An arginine on a helix of the target, a TonB C-terminal domain-containing protein, sits where both chains of an antibody Fv meet it, each offering an acidic side chain.

Target sequence: MLSALAAFPAFAVDPDSFRERVLLARDAQDDEQFHSYTEQMAREAGQHFAHTMRKCWTQSQRDPKPFVLVADIGADGRPHDVAVKPAHGAARCFASGFAAVRYLPPPEYPDRDGFPVMVRIGGHK

Starting Fv: VH: QVQLLQGGAGLLKPSETLSLTCAVYGGSFSSYDWSWIRQPPGKGLEWIGEIDRSGITNYNPSLESRISISVDTSKNQVFLRVRFVTAADTAVYFCSGIKYIRRKREWIDIWGQGTMVTVSS VL: DIVMTQSPLSLPVTPGEPASISCRSSQSLRSRYGPNLFVWYLQKPGQAPHLLIYLASKRASGVPGRFSGSGSGTDFTLKISRVEVEDVGVYYCMQQLQDPPTFGQGTKLEIK

Predicted complex (target, then binder):
């Protein structure tokens, strides 16, 4: 089961890359065991995201590029390790607003300190 | 069957802007992440950048100041622009699409046939 | 950037014989997401690359069973159990775990 992974359990593991964090968040979003959390989190956070976007866009400039935010939500609902890509001014502004709020406390995510989430802003749908 | 057809200018002078197009046929444009990769003559491959279905871009830091990748979803097209080209930008340029089927952990990978771009002095 | 180093760079092989290509990364590609985000491509003469192996060990659709990939961390291997003439070309490894994604230098497989 874990034979190949057991060679690297707690020693010399590199930090998660942005690419890995996006994939983890997508997997969490699609996982049935987390479905009720991810749905409720999206509902409760949506108004805050919209408000934060409005503030950041108004203060930034015209035509901000779309971006992705990744974060881990701690057991107490506090976000940590918040990152954005690309890291332009409006994205950094949104990241600050994201980080300032306590969210719905998540279930435990296996082998991770925090529940992985992502937010896509300004992309084509 | 999804197919990629590449177009755009193949001969440029230094300082001009390279513009390439990748048209997507026979499949769901919105289910793929799109990438550009280049290969100088006789050399290996270099990843240029990518754009996901939501329009979020990610660029090779070595090129970031000079490139942009965009899509037109109404025309199923992916674009690459490289500003201020030099001879070092001479290469075959490929577009590529990756579709992830996460539940099966399965990747589908498609490539265009490439466009040779020459930057002459 | 993560440097991907392939060995050998040139691989002459007699048809019917096995072949083995190594790829070593300058940093561990082990991730919490699971198997390594590591792929093998084949670029046949005059063609674009096409995917052979993804997630270090999974064969892409349509890839013959004679191809296999293995490895984790920093050391990865592509094996061809019995080389056929259509296998000629340049083999590239690539990591997709960290930005920017990077390729190895390539291994040119030729028939003796």
């Amino acid at each position: 089961m874990l034979s190949a992974l057991a060679a690297f359990p707690a020693f010399a593991v590199d930090p998660d890359s942005f690419r890995e964090r996006v994939l983890l968040a997508r997997d969490a979003q699609d996982d049935e065991q987390f479905h009720s959390y991810t749905e409720q989190m999206a509902r409760e956070a949506g108004q805050h995201f919209a408000h934060t976007m409005r503030k950041c866009w108004t203060q930034s400039q015209r035509d901000p590029k779309p971006f992705v935010l990744v974060a881990d939500i701690g057991a107490d609902g506090r976000p940590h390790d918040v990152a954005v890509k690309p890291a332009h001014g409006a994205a950094r502004c949104f990241a600050s607003g994201f980080a300032a709020v306590r969210y719905l406390p998540p279930p435990e995510y296996p082998d991770r300190d925090g529940f992985p989430v992502m937010v896509r802003i300004g992309g084509h749908k | 069957q999804v197919q990629l057809l590449q177009g755009g200018a193949g001969l440029l002078k230094p300082s001009e802007t390279l513009s390439l197009t990748c048209a997507v046929y026979g499949g769901s444009f919105s289910s793929y992440d799109w990438s550009w990769i280049r290969q100088p003559p006789g050399k290996g491959l270099e990843w240029i950048g990518e754009i996901d279905r939501s329009g979020i871009t990610n660029y090779n830091p070595s090129l970031e100041s000079r490139i942009s990748i965009s899509v037109d979803t109404s025309k199923n097209q992916v674009f690459l622009r490289v500003r201020f080209v030099t001879a070092a930008d001479t290469a075959v340029y490929f577009c590529s699409g990756i579709k992830y089927i996460r539940r099966k952990r399965e990747w589908i990978d498609i490539w265009g046939q490439g466009t040779m771009v020459t930057v002459s002095s | 950037d993560i440097v991907m180093t392939q060995s050998p760079l040139s691989l002459p092989v007699t048809p019917g014989e096995p072949a083995s290509i190594s790829c070593r990364s300058s940093q561990s590609l082990r991730s919490r997401y699971g198997p390594n985000l590591f792929v093998w491509y084949l670029q046949k003469p005059g063609q674009a690359p096409h995917l052979l192996i993804y997630l270090a060990s999974k064969r892409a659709s349509g890839v013959p069973g004679r191809f296999s990939g293995s490895g984790s961390g920093t050391d990865f291997t592509l094996k061809i159990s019995r080389v056929e003439v259509e296998d000629v070309g340049v083999y590239y490894c690539m990591q997709q775990l960290q930005d920017p994604p990077t390729f190895g230098q390539g291994t040119k497989l030729e028939i003796k």

Every structure here, and every gain, loss or tie in binding, is a computed estimate rather than a measurement. Numbering is sequential along each chain, and binder residues are marked heavy-chain or light-chain.

That arginine, target R19, forms salt bridges with heavy-chain E50 and light-chain D99. Each round alters the incumbent, the best design so far, beginning with this Fv.

Round 1. Should light-chain D99W, in CDR-L3, be avoided?

Result: Yes, predicted binding drops. The aspartate pairs with target R19 and K85, whereas the tryptophan variant cannot be placed reliably on the target. A bulky, neutral ring is probably a poor partner for two positive charges.

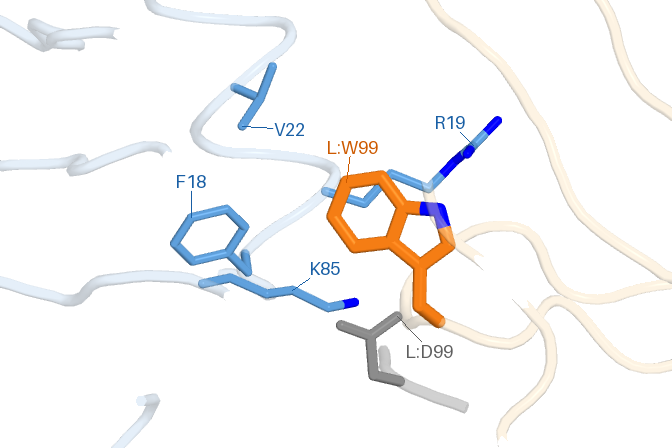
Light-chain D99W near target R19 and K85, with the old side chain gray, the new one orange and target residues blue. Here and below, any dashes link polar atoms that lie close in one sampled model; some don't hold up in repeat predictions, and the text doesn't count them.

Round 2. Does light-chain S31P, in CDR-L1, disrupt association with the target?

Result: Yes, modelled association suffers. The serine only grazes target E20, yet with proline no dependable pose emerges. So faint a contact explains little; proline may restrict the loop's shape.

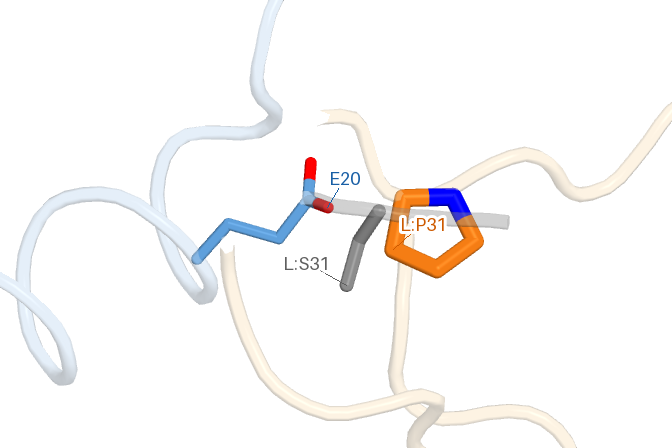
Light-chain S31P beside target E20.

Round 3. How should a variant with light-chain R32Y and Y33I, both in CDR-L1, rank against the incumbent?

Result: Below it in predicted binding. The arginine rests against target D111 and the original tyrosine against target L24 and D27, while the variant's placement is uncertain. Either substitution, or both, could be responsible.

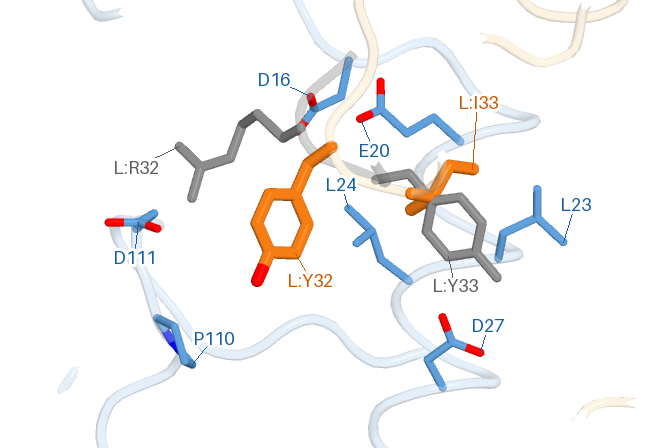
Light-chain R32Y and Y33I, overlaid on the earlier design's pose, near target L24, D27 and D111.

Round 4. Does binding rise after heavy-chain Y100R, in CDR-H3?

Result: Yes, it is predicted to rise, and the substitution is kept. The tyrosine has no consistent partner, but the arginine lies against target L23, plausibly using the hydrocarbon stretch of its side chain. The gain comes despite the nearby positive charge of target R26 and the loss of a hydrogen bond between heavy-chain N58 and target K85.

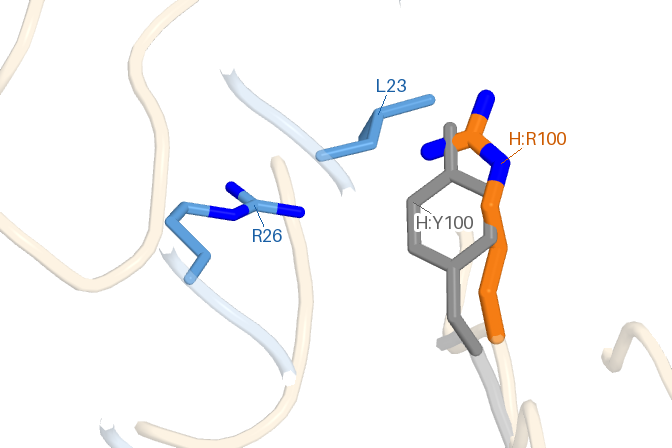
Heavy-chain Y100R near target L23 and R26, with the earlier binder overlaid on the variant's pose.

Round 5. Is binding lost with heavy-chain D52N, in CDR-H2?

Result: Yes, computed binding declines sharply. The aspartate, paired with target R120 at the start, now only brushes target R26, and the asparagine variant has no trustworthy pose. The direct contact does not explain so large a loss, though negative charge may matter near these arginines.

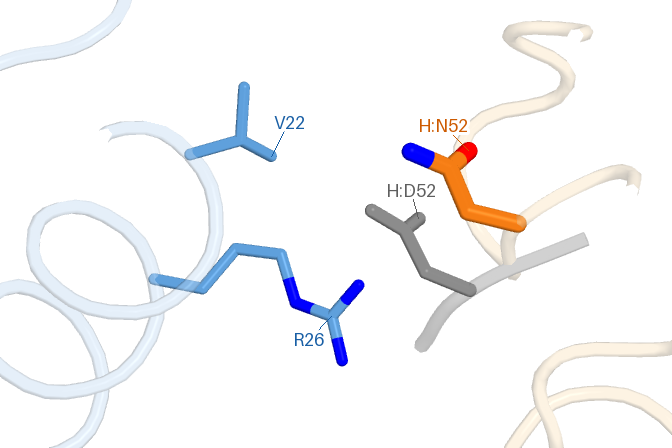
Heavy-chain D52N near target V22 and R26.

Round 6. Should the pairing of heavy-chain K104F, in CDR-H3, with light-chain L37W, in CDR-L1, be avoided?

Result: No, it boosts predicted binding, and both substitutions carry forward. Where the lysine has no lasting contact, phenylalanine lies against target L23, L24 and D27. The tryptophan keeps the leucine's contact with target E20, adds a hydrogen bond to it and reaches target L23. Covering the helix's leucines with rings likely helps, but neither substitution can be credited alone.

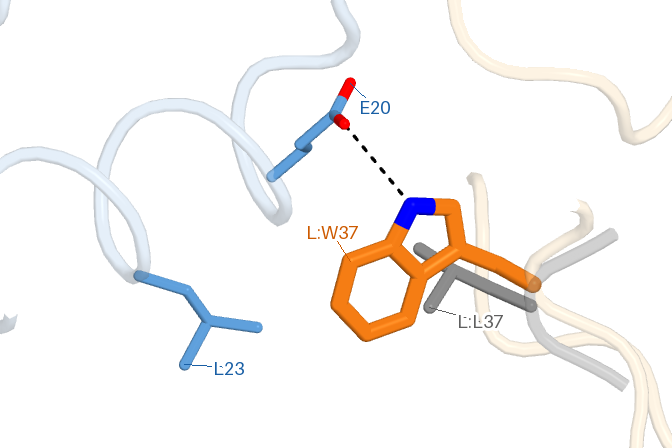
Light-chain L37W beside target E20 and L23.

Round 7. Does light-chain Y33F disrupt association with the target?

Result: No, modelled association improves, making this the incumbent. The tyrosine touches target D111 and R112; the phenylalanine settles among target S17, E20, R21 and R112. Next door, light-chain R32 gains a salt bridge to target D14 and a hydrogen bond to target S17, although it nears the like-charged target R21 and light-chain L97 lets go of target S17. Shedding the hydroxyl seems to let the ring sit more snugly against the helix.

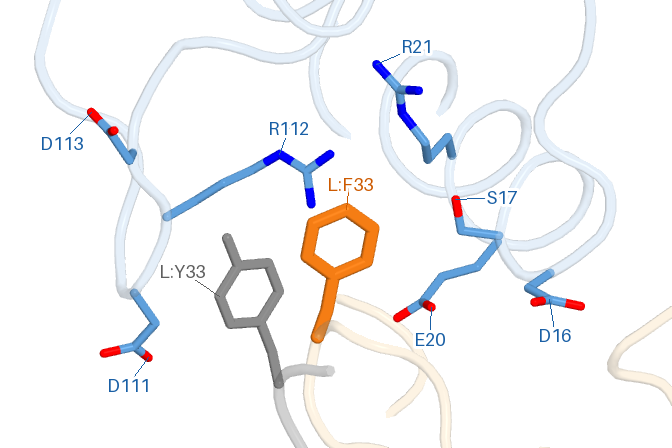
Light-chain Y33F among target S17, E20, R21, D111 and R112.

Round 8. How should light-chain Q98Y, in CDR-L3, rank against the incumbent?

Result: Below it in computed binding. The glutamine's hydrogen bond to target D16 gives way to tyrosine packing against target S17. Light-chain L97 regains contacts, but light-chain R32 loses its bonds to target D14 and S17. The added contacts apparently do not repay the lost polar ones.

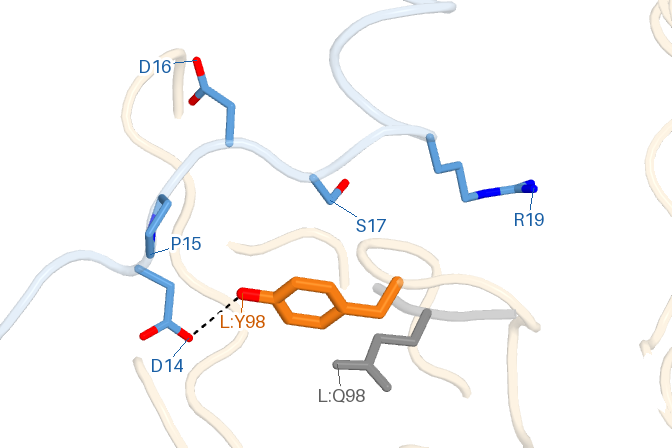
Light-chain Q98Y near target D14, D16 and S17.

Round 9. Does binding rise after heavy-chain S54D, in CDR-H2, together with light-chain R32L and the CDR-L3 substitution Q96N?

Result: No, it is predicted to fall steeply. In the incumbent, the serine skims target R120, the arginine bonds with target D14 and S17, and the glutamine has a backbone hydrogen bond with target R19. The variant finds no reliable placement. Losing the arginine's salt bridge is a plausible cause, but this round cannot separate the three.

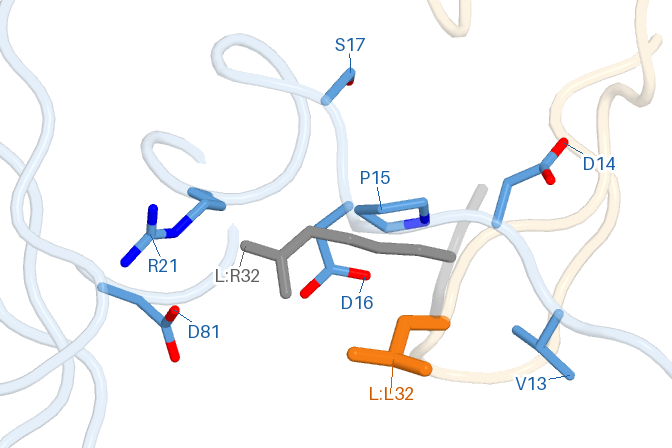
Light-chain R32L near target D14, S17, R21 and D81.

Round 10. Is binding lost with heavy-chain S54D, heavy-chain E106D in CDR-H3 and light-chain P101L in CDR-L3?

Result: No, predicted binding is gained, and all three join the incumbent. Heavy-chain D54 lies against target R120 and makes a backbone hydrogen bond with it, where serine hardly reaches. The leucine touches target R19 as the proline does, and heavy-chain position 106 has no steady partner either way. Heavy-chain R103 also engages target D27, while heavy-chain D52 loses a salt bridge to target R26 and light-chain Q96 its bond to target R19. The closer fit at target R120 may contribute, though no substitution is isolated.

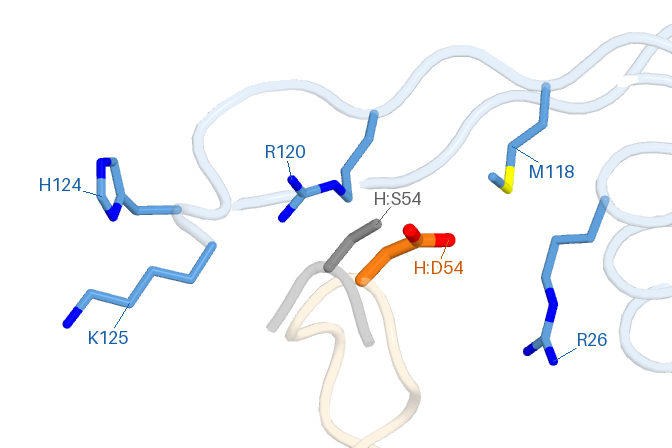
Heavy-chain S54D near target R26, M118 and R120.

Round 11. Should the combination of light-chain F33L, D99Y and L101I be avoided?

Result: Yes, expected binding drops heavily. Leucine trades the phenylalanine's whole niche for contact with target L24. Tyrosine hydrogen-bonds to target R19 but cannot replace the aspartate's salt bridges to target R19 and K85, while isoleucine preserves the packing on target R19. Light-chain R32 also parts from target D14. The lost ring and charge pairs are the likeliest causes.

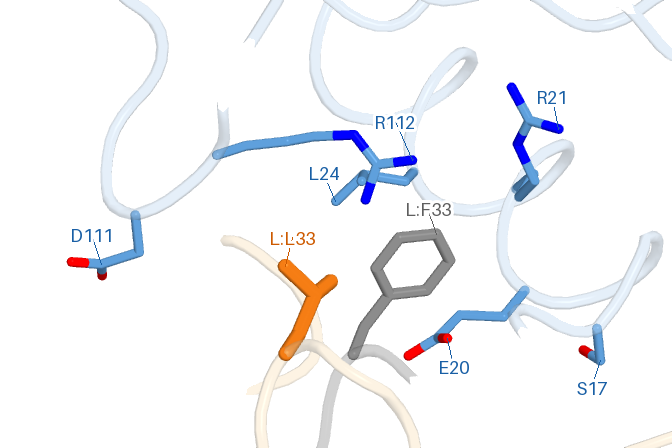
Light-chain F33L among target S17, E20, R21, L24 and R112.

Round 12. Does light-chain R32L on its own disrupt association?

Result: Yes, modelled association is severely disrupted. The arginine now bridges target D14 and D81, whereas leucine makes only a backbone hydrogen bond with target E20. Light-chain F33 also slips from target R21 and R112, and heavy-chain R100 from target L23. The positive charge appears to anchor the loop and steady the packing around it.

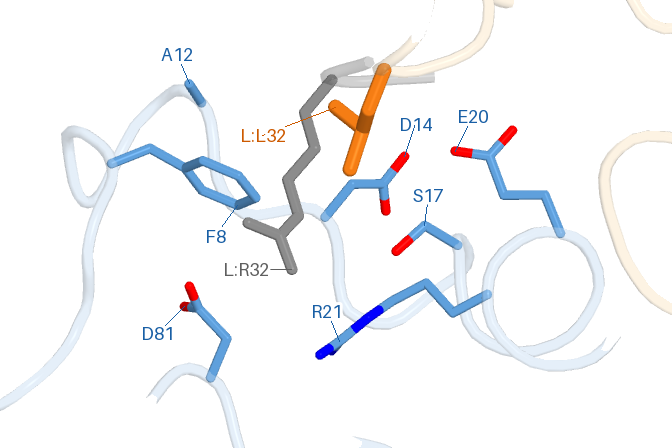
Light-chain R32L near target D14, E20, R21 and D81.

Round 13. How should a variant with heavy-chain D54S and F104W plus light-chain Q96F rank against the incumbent?

Result: Below it in predicted binding. Serine keeps the backbone hydrogen bond with target R120 but loses the packing. Tryptophan adds target E20 to the phenylalanine's contacts with target L23 and L24, and light-chain position 96 only grazes target R19 either way. Heavy-chain D52 regains its salt bridge to target R26, while heavy-chain R103 loses its backbone bond with target D27. The losses seem to outweigh the gains, but the cause cannot be pinned on one substitution.

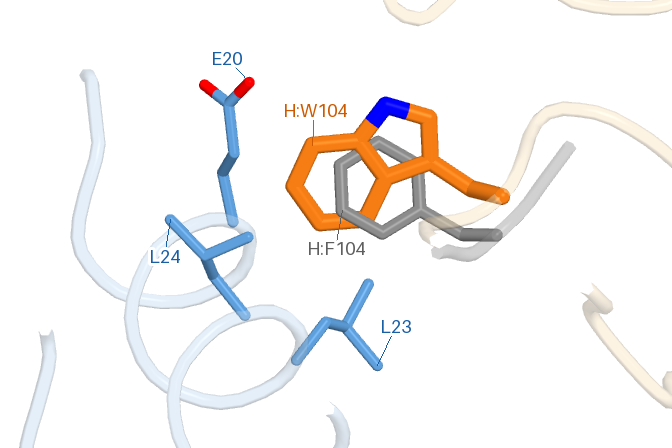
Heavy-chain F104W beside target E20, L23 and L24.

Round 14. Does binding rise after light-chain F33I and L101E?

Result: No, computed binding falls a long way. Isoleucine touches target E20 and L24, giving up the ring's contacts with target S17, R21 and R112. Glutamate turns packing on target R19 into a salt bridge, and the binder shifts. Heavy-chain D54 gains salt bridges to target R26 and R120 but loses its backbone bond, and light-chain R32 leaves target D14. New charge pairs apparently cannot make up for the disturbed fit.

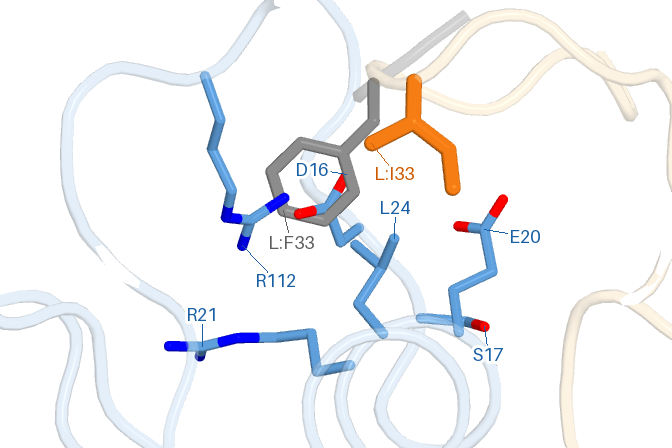
Light-chain F33I among target S17, E20, R21, L24 and R112.

Round 15. Is binding lost with light-chain S31G?

Result: Yes, predicted binding declines. By now the serine hydrogen-bonds to target E20, which glycine scarcely reaches. Light-chain R32 gains a backbone bond with target E20 but loses its salt bridge to target D14. Since proline also fares worse here, serine may supply both a useful hydroxyl and a suitable loop shape.

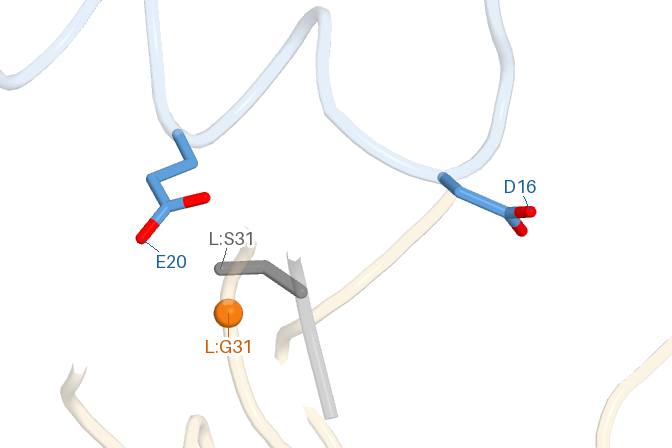
Light-chain S31G near target D16 and E20.

Round 16. Should heavy-chain S31D, in CDR-H1, be avoided?

Result: Not necessarily; it is predicted to be about neutral, and the incumbent stays. Neither side chain makes steady contact with the target, which probably explains why the added charge matters little.

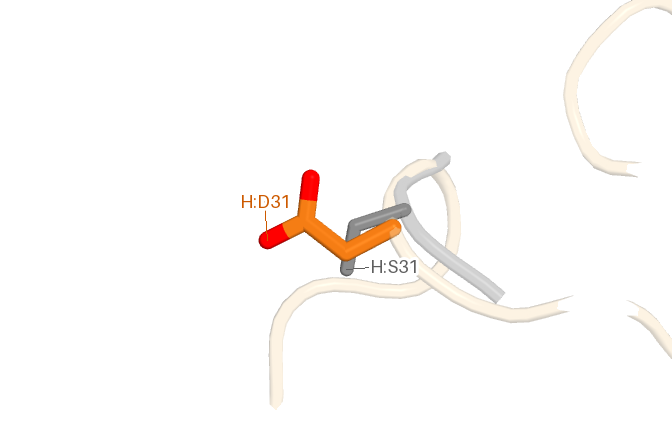
Heavy-chain S31D, with no target residue close enough to be drawn.

The best design overall is the incumbent from round 10, with a confidently modelled interface and far better predicted binding than the start. It carries heavy-chain S54D, Y100R, K104F and E106D, and light-chain Y33F, L37W and P101L.

Final Fv: VH: QVQLLQGGAGLLKPSETLSLTCAVYGGSFSSYDWSWIRQPPGKGLEWIGEIDRDGITNYNPSLESRISISVDTSKNQVFLRVRFVTAADTAVYFCSGIKRIRRFRDWIDIWGQGTMVTVSS VL: DIVMTQSPLSLPVTPGEPASISCRSSQSLRSRFGPNWFVWYLQKPGQAPHLLIYLASKRASGVPGRFSGSGSGTDFTLKISRVEVEDVGVYYCMQQLQDPLTFGQGTKLEIK

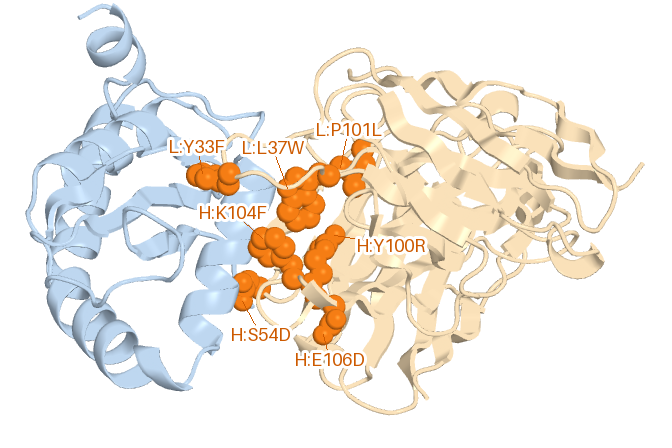
The whole final complex, with the target pale blue, the binder pale orange and side chains that differ from the start as orange spheres.

The predictions favor a binder that covers the target's helix with rings and matches the charges around it. CDR-L1 gives the clearest lessons: light-chain position 32 wants arginine for target D14 and D81, light-chain 33 wants phenylalanine among target S17, E20, R21 and R112, and light-chain 31 wants serine for target E20. In CDR-L3, light-chain Q98 supplies a hydrogen bond to target D16, and light-chain D99 an acid for target R19 and K85, joined at R19 by heavy-chain E50.

Around target L23 and L24, the favored side chains are long or aromatic: heavy-chain R100 and, as a pair, heavy-chain F104 and light-chain W37. Facing target R26 and R120, the predictions prefer aspartate at heavy-chain 52 and, less certainly, at heavy-chain 54.

They disfavor neutralizing light-chain R32, light-chain D99 or heavy-chain D52, placing proline or glycine at light-chain 31, and trading light-chain Q98 for tyrosine. Every variant with an aliphatic residue at light-chain 33 also fares worse, though always alongside other substitutions. An extra salt bridge is not expected to help if the CDR-L1 contacts are given up with it.